# Sequence variants of a minibinder against prefoldin subunit 1

Target, prefoldin subunit 1: MAASVDLELKKAFTELQAKVIDTQQKVKLADIQIEQLNRTKKHAHLTDTEIMTLVDETNMYEGVGRMFILQSKEVIHNQLLEKQKIAKEKIKELEQKKSYLERSVKEAEDNIREMLMARRAQ

Starting binder: QYFVPMGNGVFIVAPDPHDVDAAVAFFRRNHATAEQARKVVRYFRDEGDLDMARAYARVRRALQ

Predicted starting complex, target first:
Amino acid sequence: MAASVDLELKKAFTELQAKVIDTQQKVKLADIQIEQLNRTKKHAHLTDTEIMTLVDETNMYEGVGRMFILQSKEVIHNQLLEKQKIAKEKIKELEQKKSYLERSVKEAEDNIREMLMARRAQ
Amino acid sequence: QYFVPMGNGVFIVAPDPHDVDAAVAFFRRNHATAEQARKVVRYFRDEGDLDMARAYARVRRALQ
């Protein structure tokens, strides 16, 4: 029942463990960012809904630093829609990044499994 | 004139909230709720303007 230590396999397994930990951290960060972007979408949508209920004579302003710039309801509405669109696009990018990271780990795991099977067949 | 935050860097002009009746009439005319007034209270509290935060707290209670 003696098993020999394969240094190439041990090195590959150590590198996989580091990759898994690094990937788990990156996925957690992406999830936090996605949650923040979803809040941004919801907040922009709610503000848009609230401004659309305002009576038409209500003066609306965009705050830029310490200044207020008069803006039409239509301009503000379009800005809020664009903000939601940008957040949606960023969420899609983050989901694709997570998918890539997860596949990369699975490929590394599969490679080690193949190395293990090849060595056991000898 | 008084700037009321709507969120996302958007502001509207509203009456002085220390005149509670005028501010409540403005909120009701625009179909604003006590919950929306609570968000305004929080905004001014976070900015450190406790006088305005207390004024909008009175408006919020009147809307309930």
């Amino acid at each position: 029942m003696a098993a020999s230590v394969d240094l190439e396999l041990k090195k590959a397994f150590t590198e996989l463990q580091a990759k898994v930990i690094d990937t788990q951290q990156k996925v957690k960060l992406a999830d936090i960012q996605i949650e923040q972007l979803n809040r941004t979408k919801k907040h922009a949508h709610l503000t848009d809904t609230e401004i659309m209920t305002l009576v038409d004579e209500t003066n609306m302003y965009e705050g830029v630093g310490r200044m207020f710039i008069l803006q039409s309801k239509e301009v503000i509405h379009n800005q809020l829609l664009e903000k939601q669109k940008i957040a949606k696009e960023k969420i899609k990018e983050l989901e694709q990044k997570k998918s890539y990271l997860e596949r990369s780990v699975k490929e590394a795991e599969d490679n080690i499994r193949e190395m293990l099977m090849a060595r056991r067949a000898q | 004139q008084y700037f009321v935050p709507m969120g996302n860097g958007v502001f509207i002009v509203a009456p002085d909230p220390h005149d509670v009746d005028a501010a409540v009439a403005f909120f009701r005319r625009n179909h604003a709720t006590a919950e929306q007034a609570r968000k305004v209270v929080r905004y001014f509290r976070d900015e450190g303007d406790l006088d305005m935060a207390r004024a909008y707290a009175r408006v919020r209670r009147a809307l309930q």

All structures and mutation effects below were inferred from computational predictions rather than measured.

## F3L/M6R

F3L/M6R underperformed the starting sequence in silico. In the binder's first strand, Phe3 had rested against target Tyr61 and Phe68, while Met6 had met target Glu50 and Leu54 and made a backbone hydrogen bond to Thr47. The mutant could not be placed reliably, leaving each mutation's share unclear.

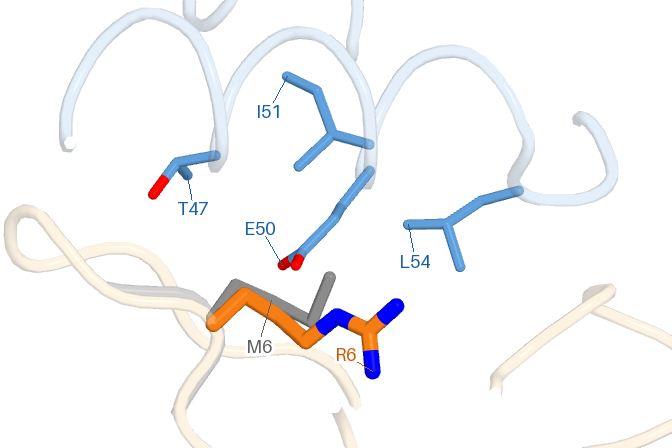
M6R near target Thr47, Glu50, Ile51 and Leu54, with the old side chain gray, the new one orange and target residues blue. Each close-up shows one of several predicted models, with close polar atoms joined by dashes; a bond that most other predictions lack is treated as absent in the text.

## F11Y/Q36E

F11Y/Q36E was predicted to diminish binding. Binder Phe11, in the second strand, had covered target Gly63 and Phe68, and Gln36, in the second helix, had hydrogen-bonded to target Glu50. No dependable complex emerged. Either the added hydroxyl or repulsion between the two glutamates could have been responsible.

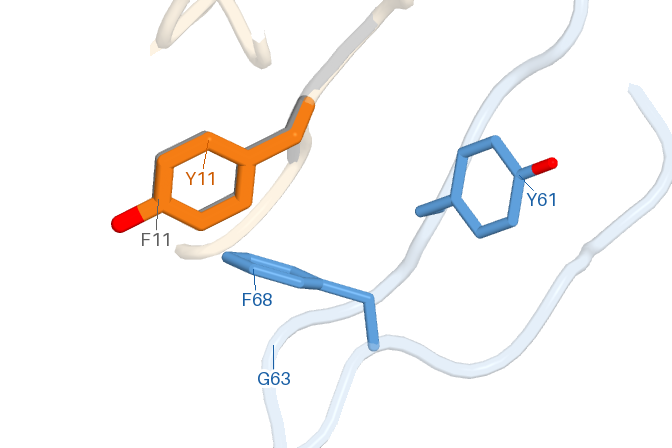
F11Y beside target Tyr61, Gly63 and Phe68.

## F3M/R29M

The F3M/R29M mutant underperformed in silico. A flexible chain replaced the binder ring lying against target Tyr61 and Phe68, while the first helix lost Arg29, which had only grazed target Val55. The binding mode became uncertain, and the two effects could not be separated.

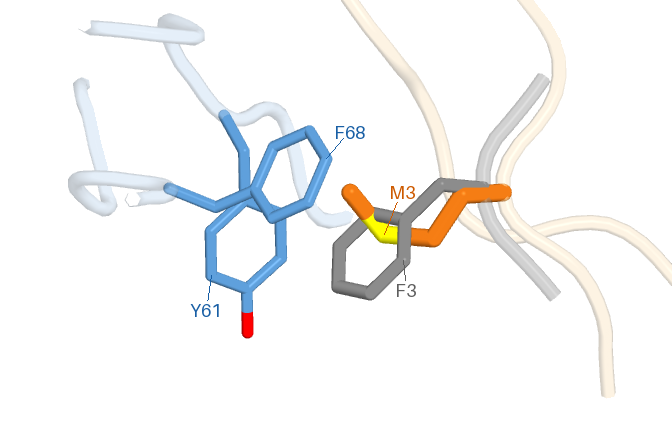
F3M beside target Tyr61 and Phe68.

## F26I

Predicted binding diminished with F26I. Binder Phe26 had no consistent target contact, so direct interactions did not explain why the mutant lacked a reliable placement. A smaller, β-branched residue may have disturbed the first helix or its packing.

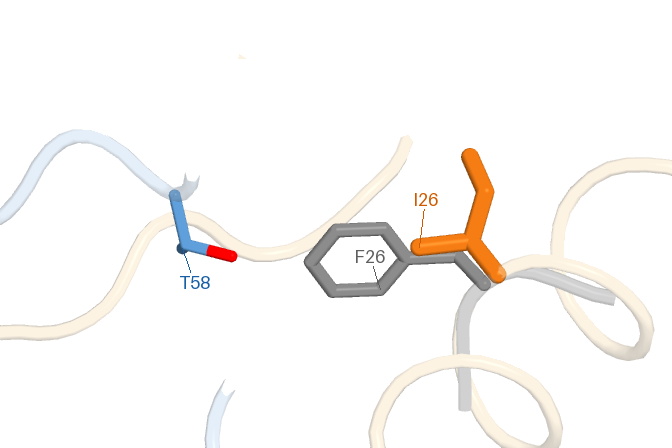
F26I overlaid on the parent's pose, near target Thr58.

## N8S

N8S underperformed in silico, leaving the starting binder as the parent sequence. From a binder loop, Asn8 had hydrogen-bonded to target His43, Thr47 and Lys83 and touched Leu80. Serine was probably too short to span these helical residues, although the modelled complex was too uncertain to show this.

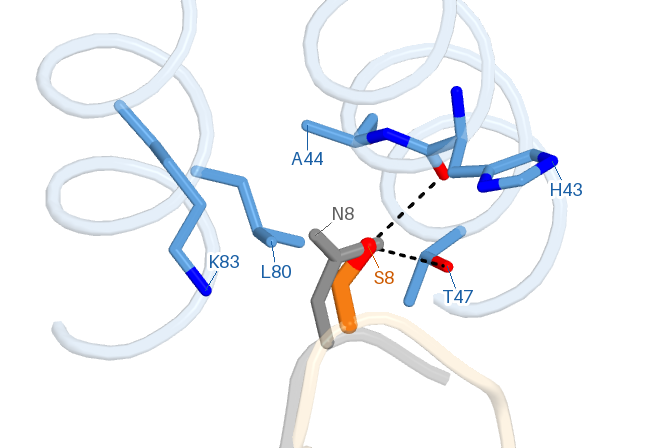
N8S among target His43, Ala44, Thr47, Leu80 and Lys83.

## A32L

A32L outperformed the parent sequence in silico and was carried forward. Neither residue at this binder loop position made lasting contact with the target. However, neighbouring His31 gained contact with target Thr53, while binder Met6 lost target Leu54. The benefit may have come indirectly, from a repositioned loop.

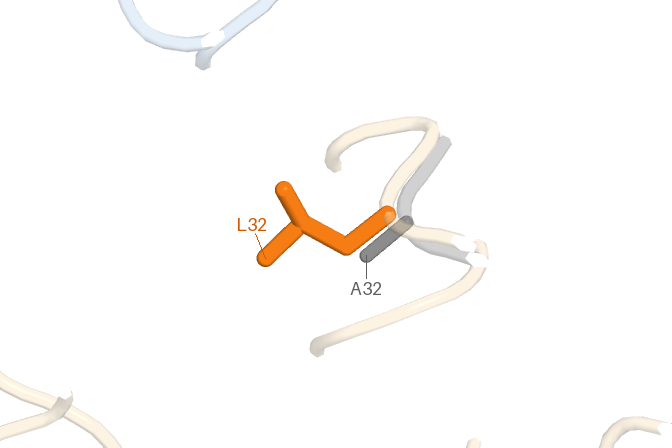
A32L, with no target residue close enough to draw.

## G7T/H31N

G7T/H31N was predicted to diminish binding sharply. Binder Gly7 had lightly brushed target Thr47, and binder His31 had leaned on target Thr53. The mutant had no trustworthy docked arrangement. Threonine may have crowded the end of the first strand, or the loop may have needed the histidine ring.

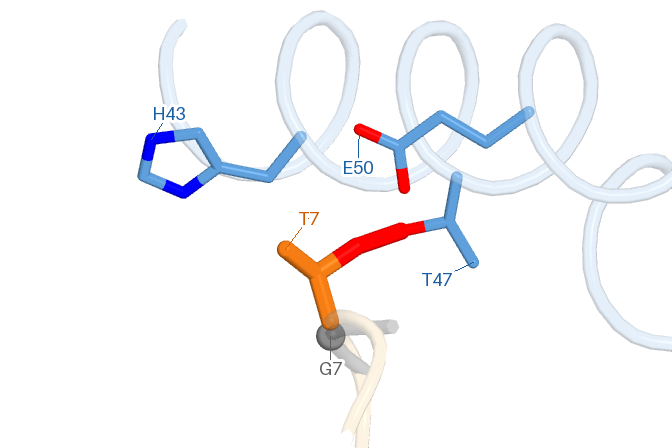
G7T near target His43, Thr47 and Glu50.

## N8Y

With N8Y, the binder underperformed in silico. Tyrosine spread across target His43, Ala44, Thr47, Leu80 and Lys83 and hydrogen-bonded to the backbone of Thr40 and Ala44. Asparagine's bonds to target His43, Thr47 and Lys83 disappeared, and binder Phe3 lost target Phe68. Broader packing apparently did not repay these losses.

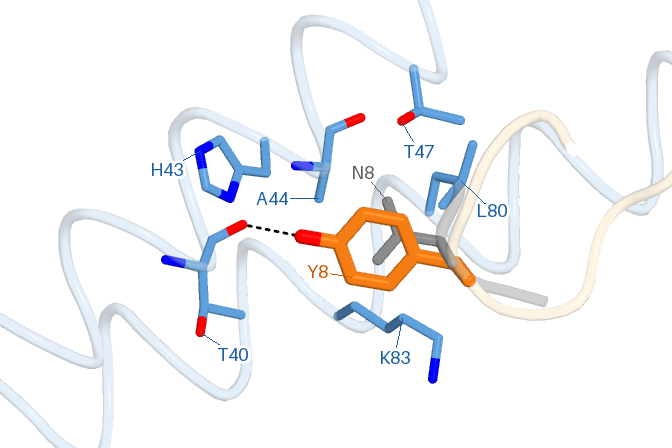
N8Y among target Thr40, His43, Ala44, Thr47, Leu80 and Lys83.

## F11L

F11L left predicted binding essentially unchanged and was not kept. Leucine preserved the backbone pairing with target Tyr61 and the contact with Phe68, though it no longer covered Gly63, and binder Phe3 lost target Phe68. An aromatic ring therefore seemed dispensable at binder position 11.

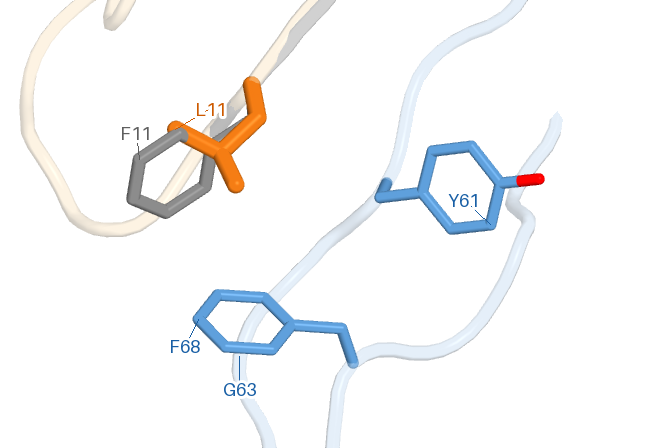
F11L beside target Tyr61, Gly63 and Phe68.

## F3P

F3P underperformed by a wide margin in silico. It removed the binder ring that had met target Tyr61 and Phe68, and no credible complex remained. Proline lacks an amide hydrogen and restricts the backbone, so it probably disrupted the first strand as well.

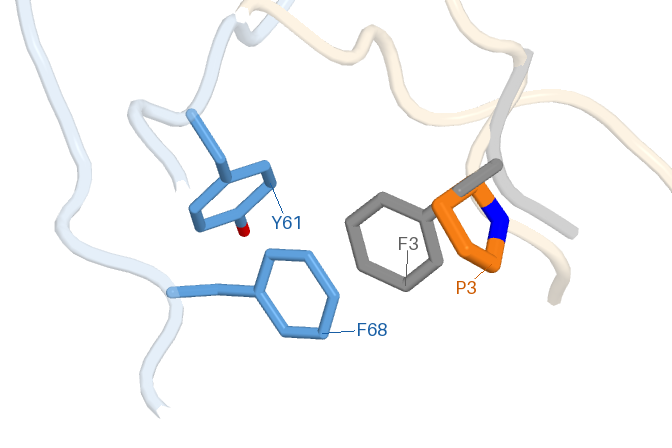
F3P beside target Tyr61 and Phe68.

## V13E

V13E was predicted to boost binding greatly and joined A32L in the parent sequence. In the binder's second strand, Val13 had paired with the backbone of target Asn59 and touched Tyr61. Glutamate kept the pairing and exchanged the Tyr61 contact for a further hydrogen bond to Asn59, which plausibly secured this end of the strand.

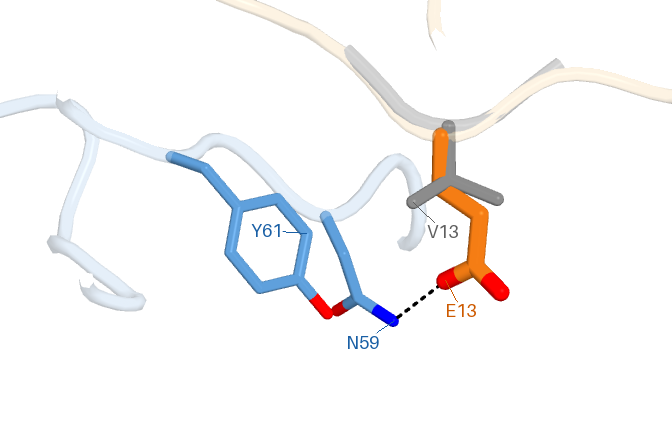
V13E beside target Asn59 and Tyr61.

## N30M

The N30M mutant underperformed in silico. Binder Asn30, in the first helix, had touched target Leu54 and hydrogen-bonded to Thr58 and the Val55 backbone. Methionine lay against those residues without the bonds. Binder His31 also lost target Thr53, and a salt bridge gained between binder Lys39 and target Glu50 apparently did not compensate.

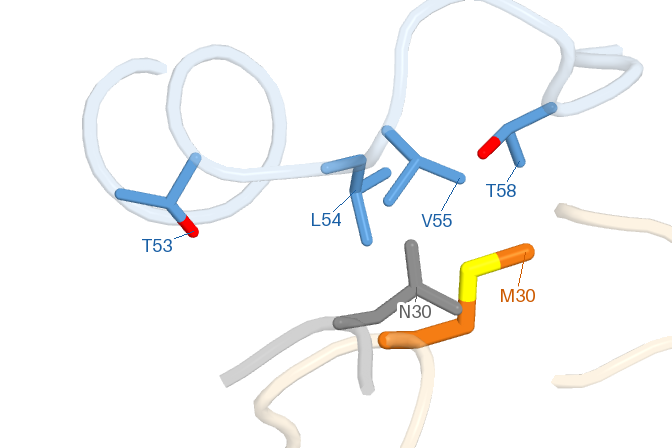
N30M near target Thr53, Leu54, Val55 and Thr58.

## I12L/Q36R

Together, I12L/Q36R outperformed the parent sequence in silico, and both mutations were retained. Binder Leu12 occupied the same patch as isoleucine, against target Leu54, Thr58 and Met60. Binder Arg36 turned a hydrogen bond with target Glu50 into a salt bridge, and nearby Lys39 reached target Leu46. Charge pairing was a plausible explanation, but neither mutation was tested alone.

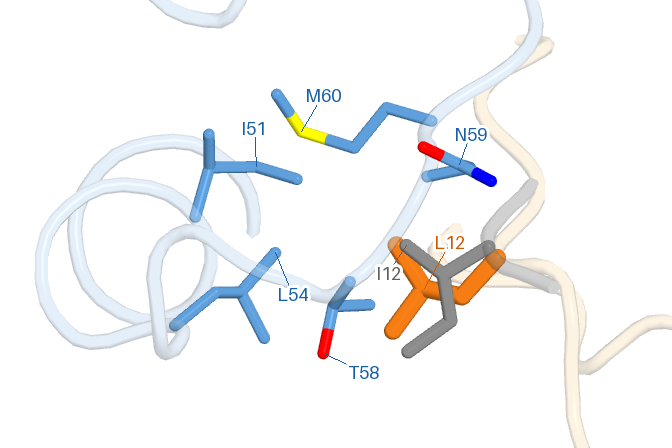
I12L among target Ile51, Leu54, Thr58, Asn59 and Met60.

## L12V/R36H

L12V/R36H diminished predicted binding. The shorter valine no longer reached target Leu54, and histidine offered target Glu50 a hydrogen bond in place of the salt bridge. Binder Phe26 lost its packing against target Thr58, binder Asn30 its bond to that residue, and binder Lys39 its contact with target Leu46. Either shortening could have loosened the fit.

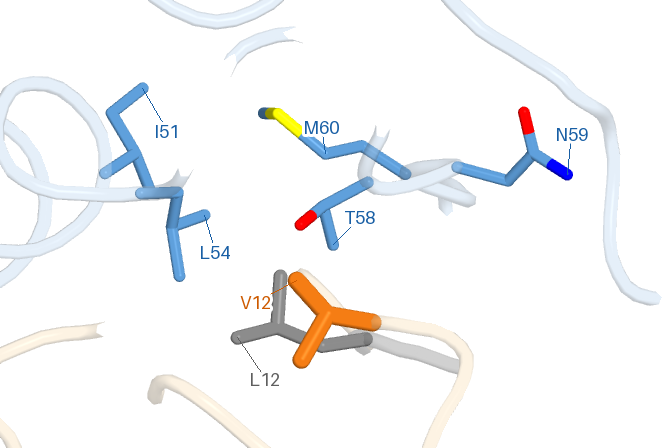
L12V among target Ile51, Leu54, Thr58, Asn59 and Met60.

## F26Y

F26Y roughly matched the parent sequence in silico and was not adopted. Binder Phe26 had by now settled against target Thr58, which tyrosine only skimmed. Binder Asn30 lost its bond to that threonine, while Glu13 gained packing against target Asn59. These shifts may have been minor or offset each other.

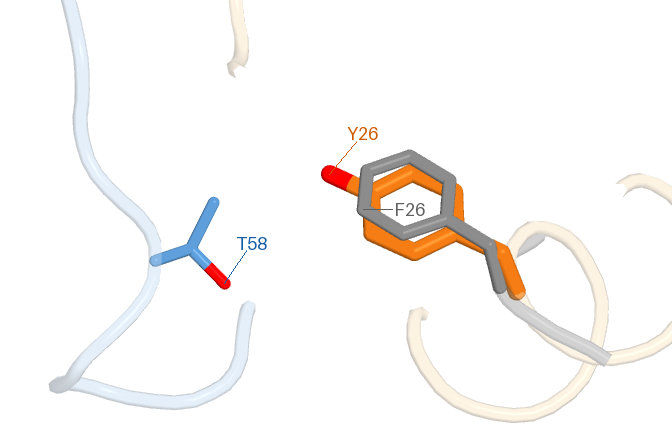
F26Y beside target Thr58.

## M6H

M6H strongly underperformed in silico. Histidine hydrogen-bonded to target Glu50, but the backbone bond that methionine had made to target Thr47 vanished. Binder Val10, Leu12 and Lys39 also lost target Thr47, Met60 and Leu46, respectively. A rigid polar ring seemed to fit poorly where a flexible nonpolar chain had lain.

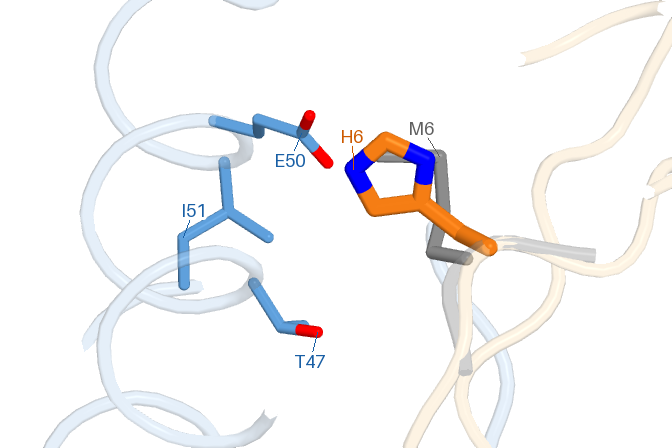
M6H near target Thr47, Glu50 and Ile51.

## G9M

G9M was predicted to diminish binding. This binder loop position kept its backbone pairing with target Gly63, but adjacent Asn8 lost its bonds to target His43 and Thr47 and its contact with Ala44. Glycine probably allowed a turn geometry that aimed the asparagine at the target helix.

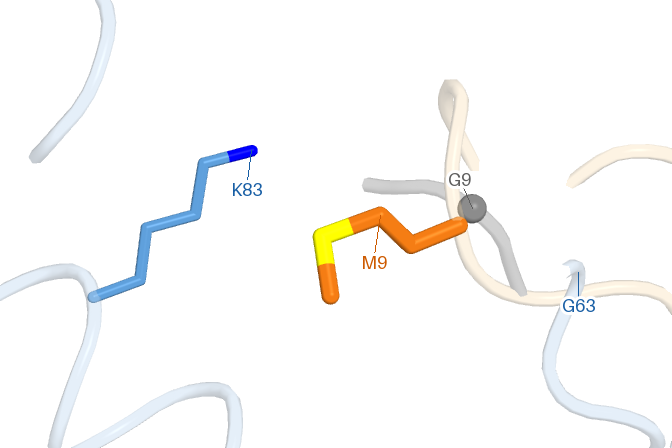
G9M near target Gly63 and Lys83.

## N8D/N30Q

The double mutant N8D/N30Q underperformed in silico. Binder Asp8 formed a salt bridge with target Lys83 and still bonded to Thr47, but lost the His43 backbone bond, perhaps because its carboxylate could not donate one. Binder Gln30 preserved asparagine's hydrogen bonds, yet Val10, His31 and Lys39 each lost a target contact. Neither mutation could be blamed alone.

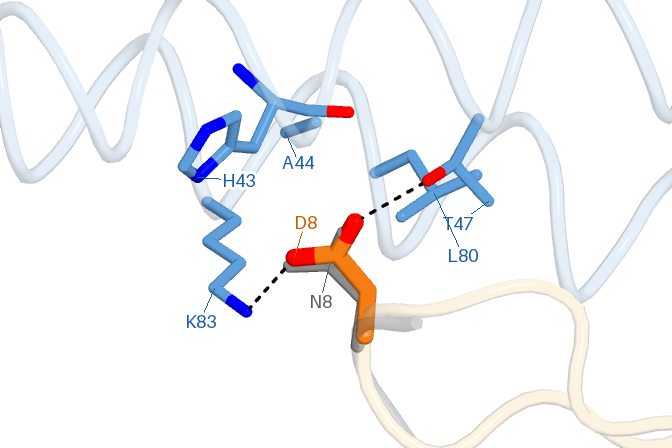
N8D among target His43, Ala44, Thr47, Leu80 and Lys83.

## F3L

F3L made no appreciable difference to predicted binding and was not carried forward. Leucine still met target Tyr61 and Phe68. Binder Gln1 gained a hydrogen bond to target Tyr61, binder Glu13 added packing against target Asn59, and binder Lys39 lost target Leu46. This tolerance pointed to M6R as the likelier problem in F3L/M6R, although the parent sequences differed.

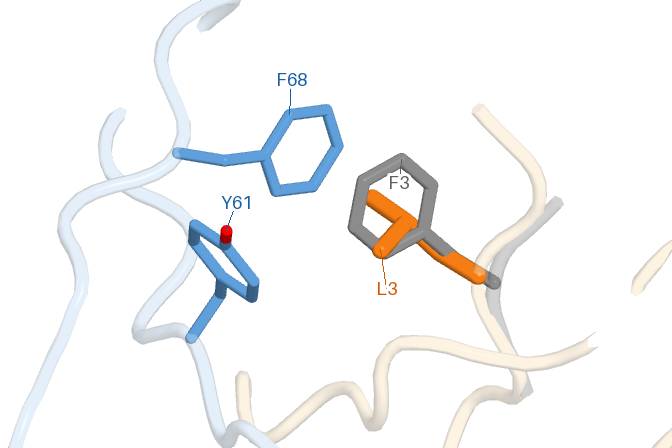
F3L beside target Tyr61 and Phe68.

## I12L/V13E/A32L/Q36R

The best design overall carried I12L/V13E/A32L/Q36R. It far outperformed the starting binder in silico, and its interface was predicted with confidence.

Final binder: QYFVPMGNGVFLEAPDPHDVDAAVAFFRRNHLTAERARKVVRYFRDEGDLDMARAYARVRRALQ

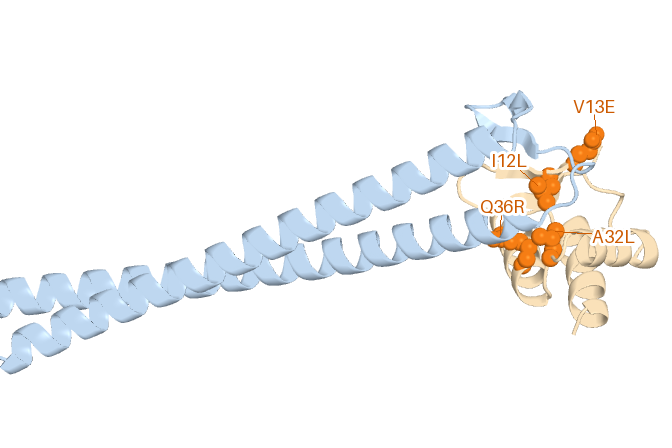
The final complex, with the target pale blue, the binder pale orange and side chains that differ from the start as orange spheres.

The predictions favored a binder whose positions 9, 11 and 13 paired, backbone to backbone, with target Gly63, Tyr61 and Asn59. Glutamate at 13, adding a hydrogen bond to target Asn59, gave the clearest gain. Hydrophobic side chains flanked this pairing: phenylalanine or leucine at 3 or 11 near target Phe68, and leucine at 12 against target Leu54 and Met60.

Along the target helix and the loop after it, the models preferred a binder with methionine at 6, asparagine at 8 and 30 for hydrogen bonding, and glycine at 9. Leucine at 32 seemed to help indirectly. Arginine at 36, opposite target Glu50, was favored together with leucine at 12.

The single changes to avoid, by these predictions, were proline at 3, histidine at 6, serine or tyrosine at 8, methionine at 9 or 30, and isoleucine in place of an aromatic ring at 26. At binder positions 8 and 30 especially, extra packing appeared to be a poor substitute for well-placed hydrogen bonds.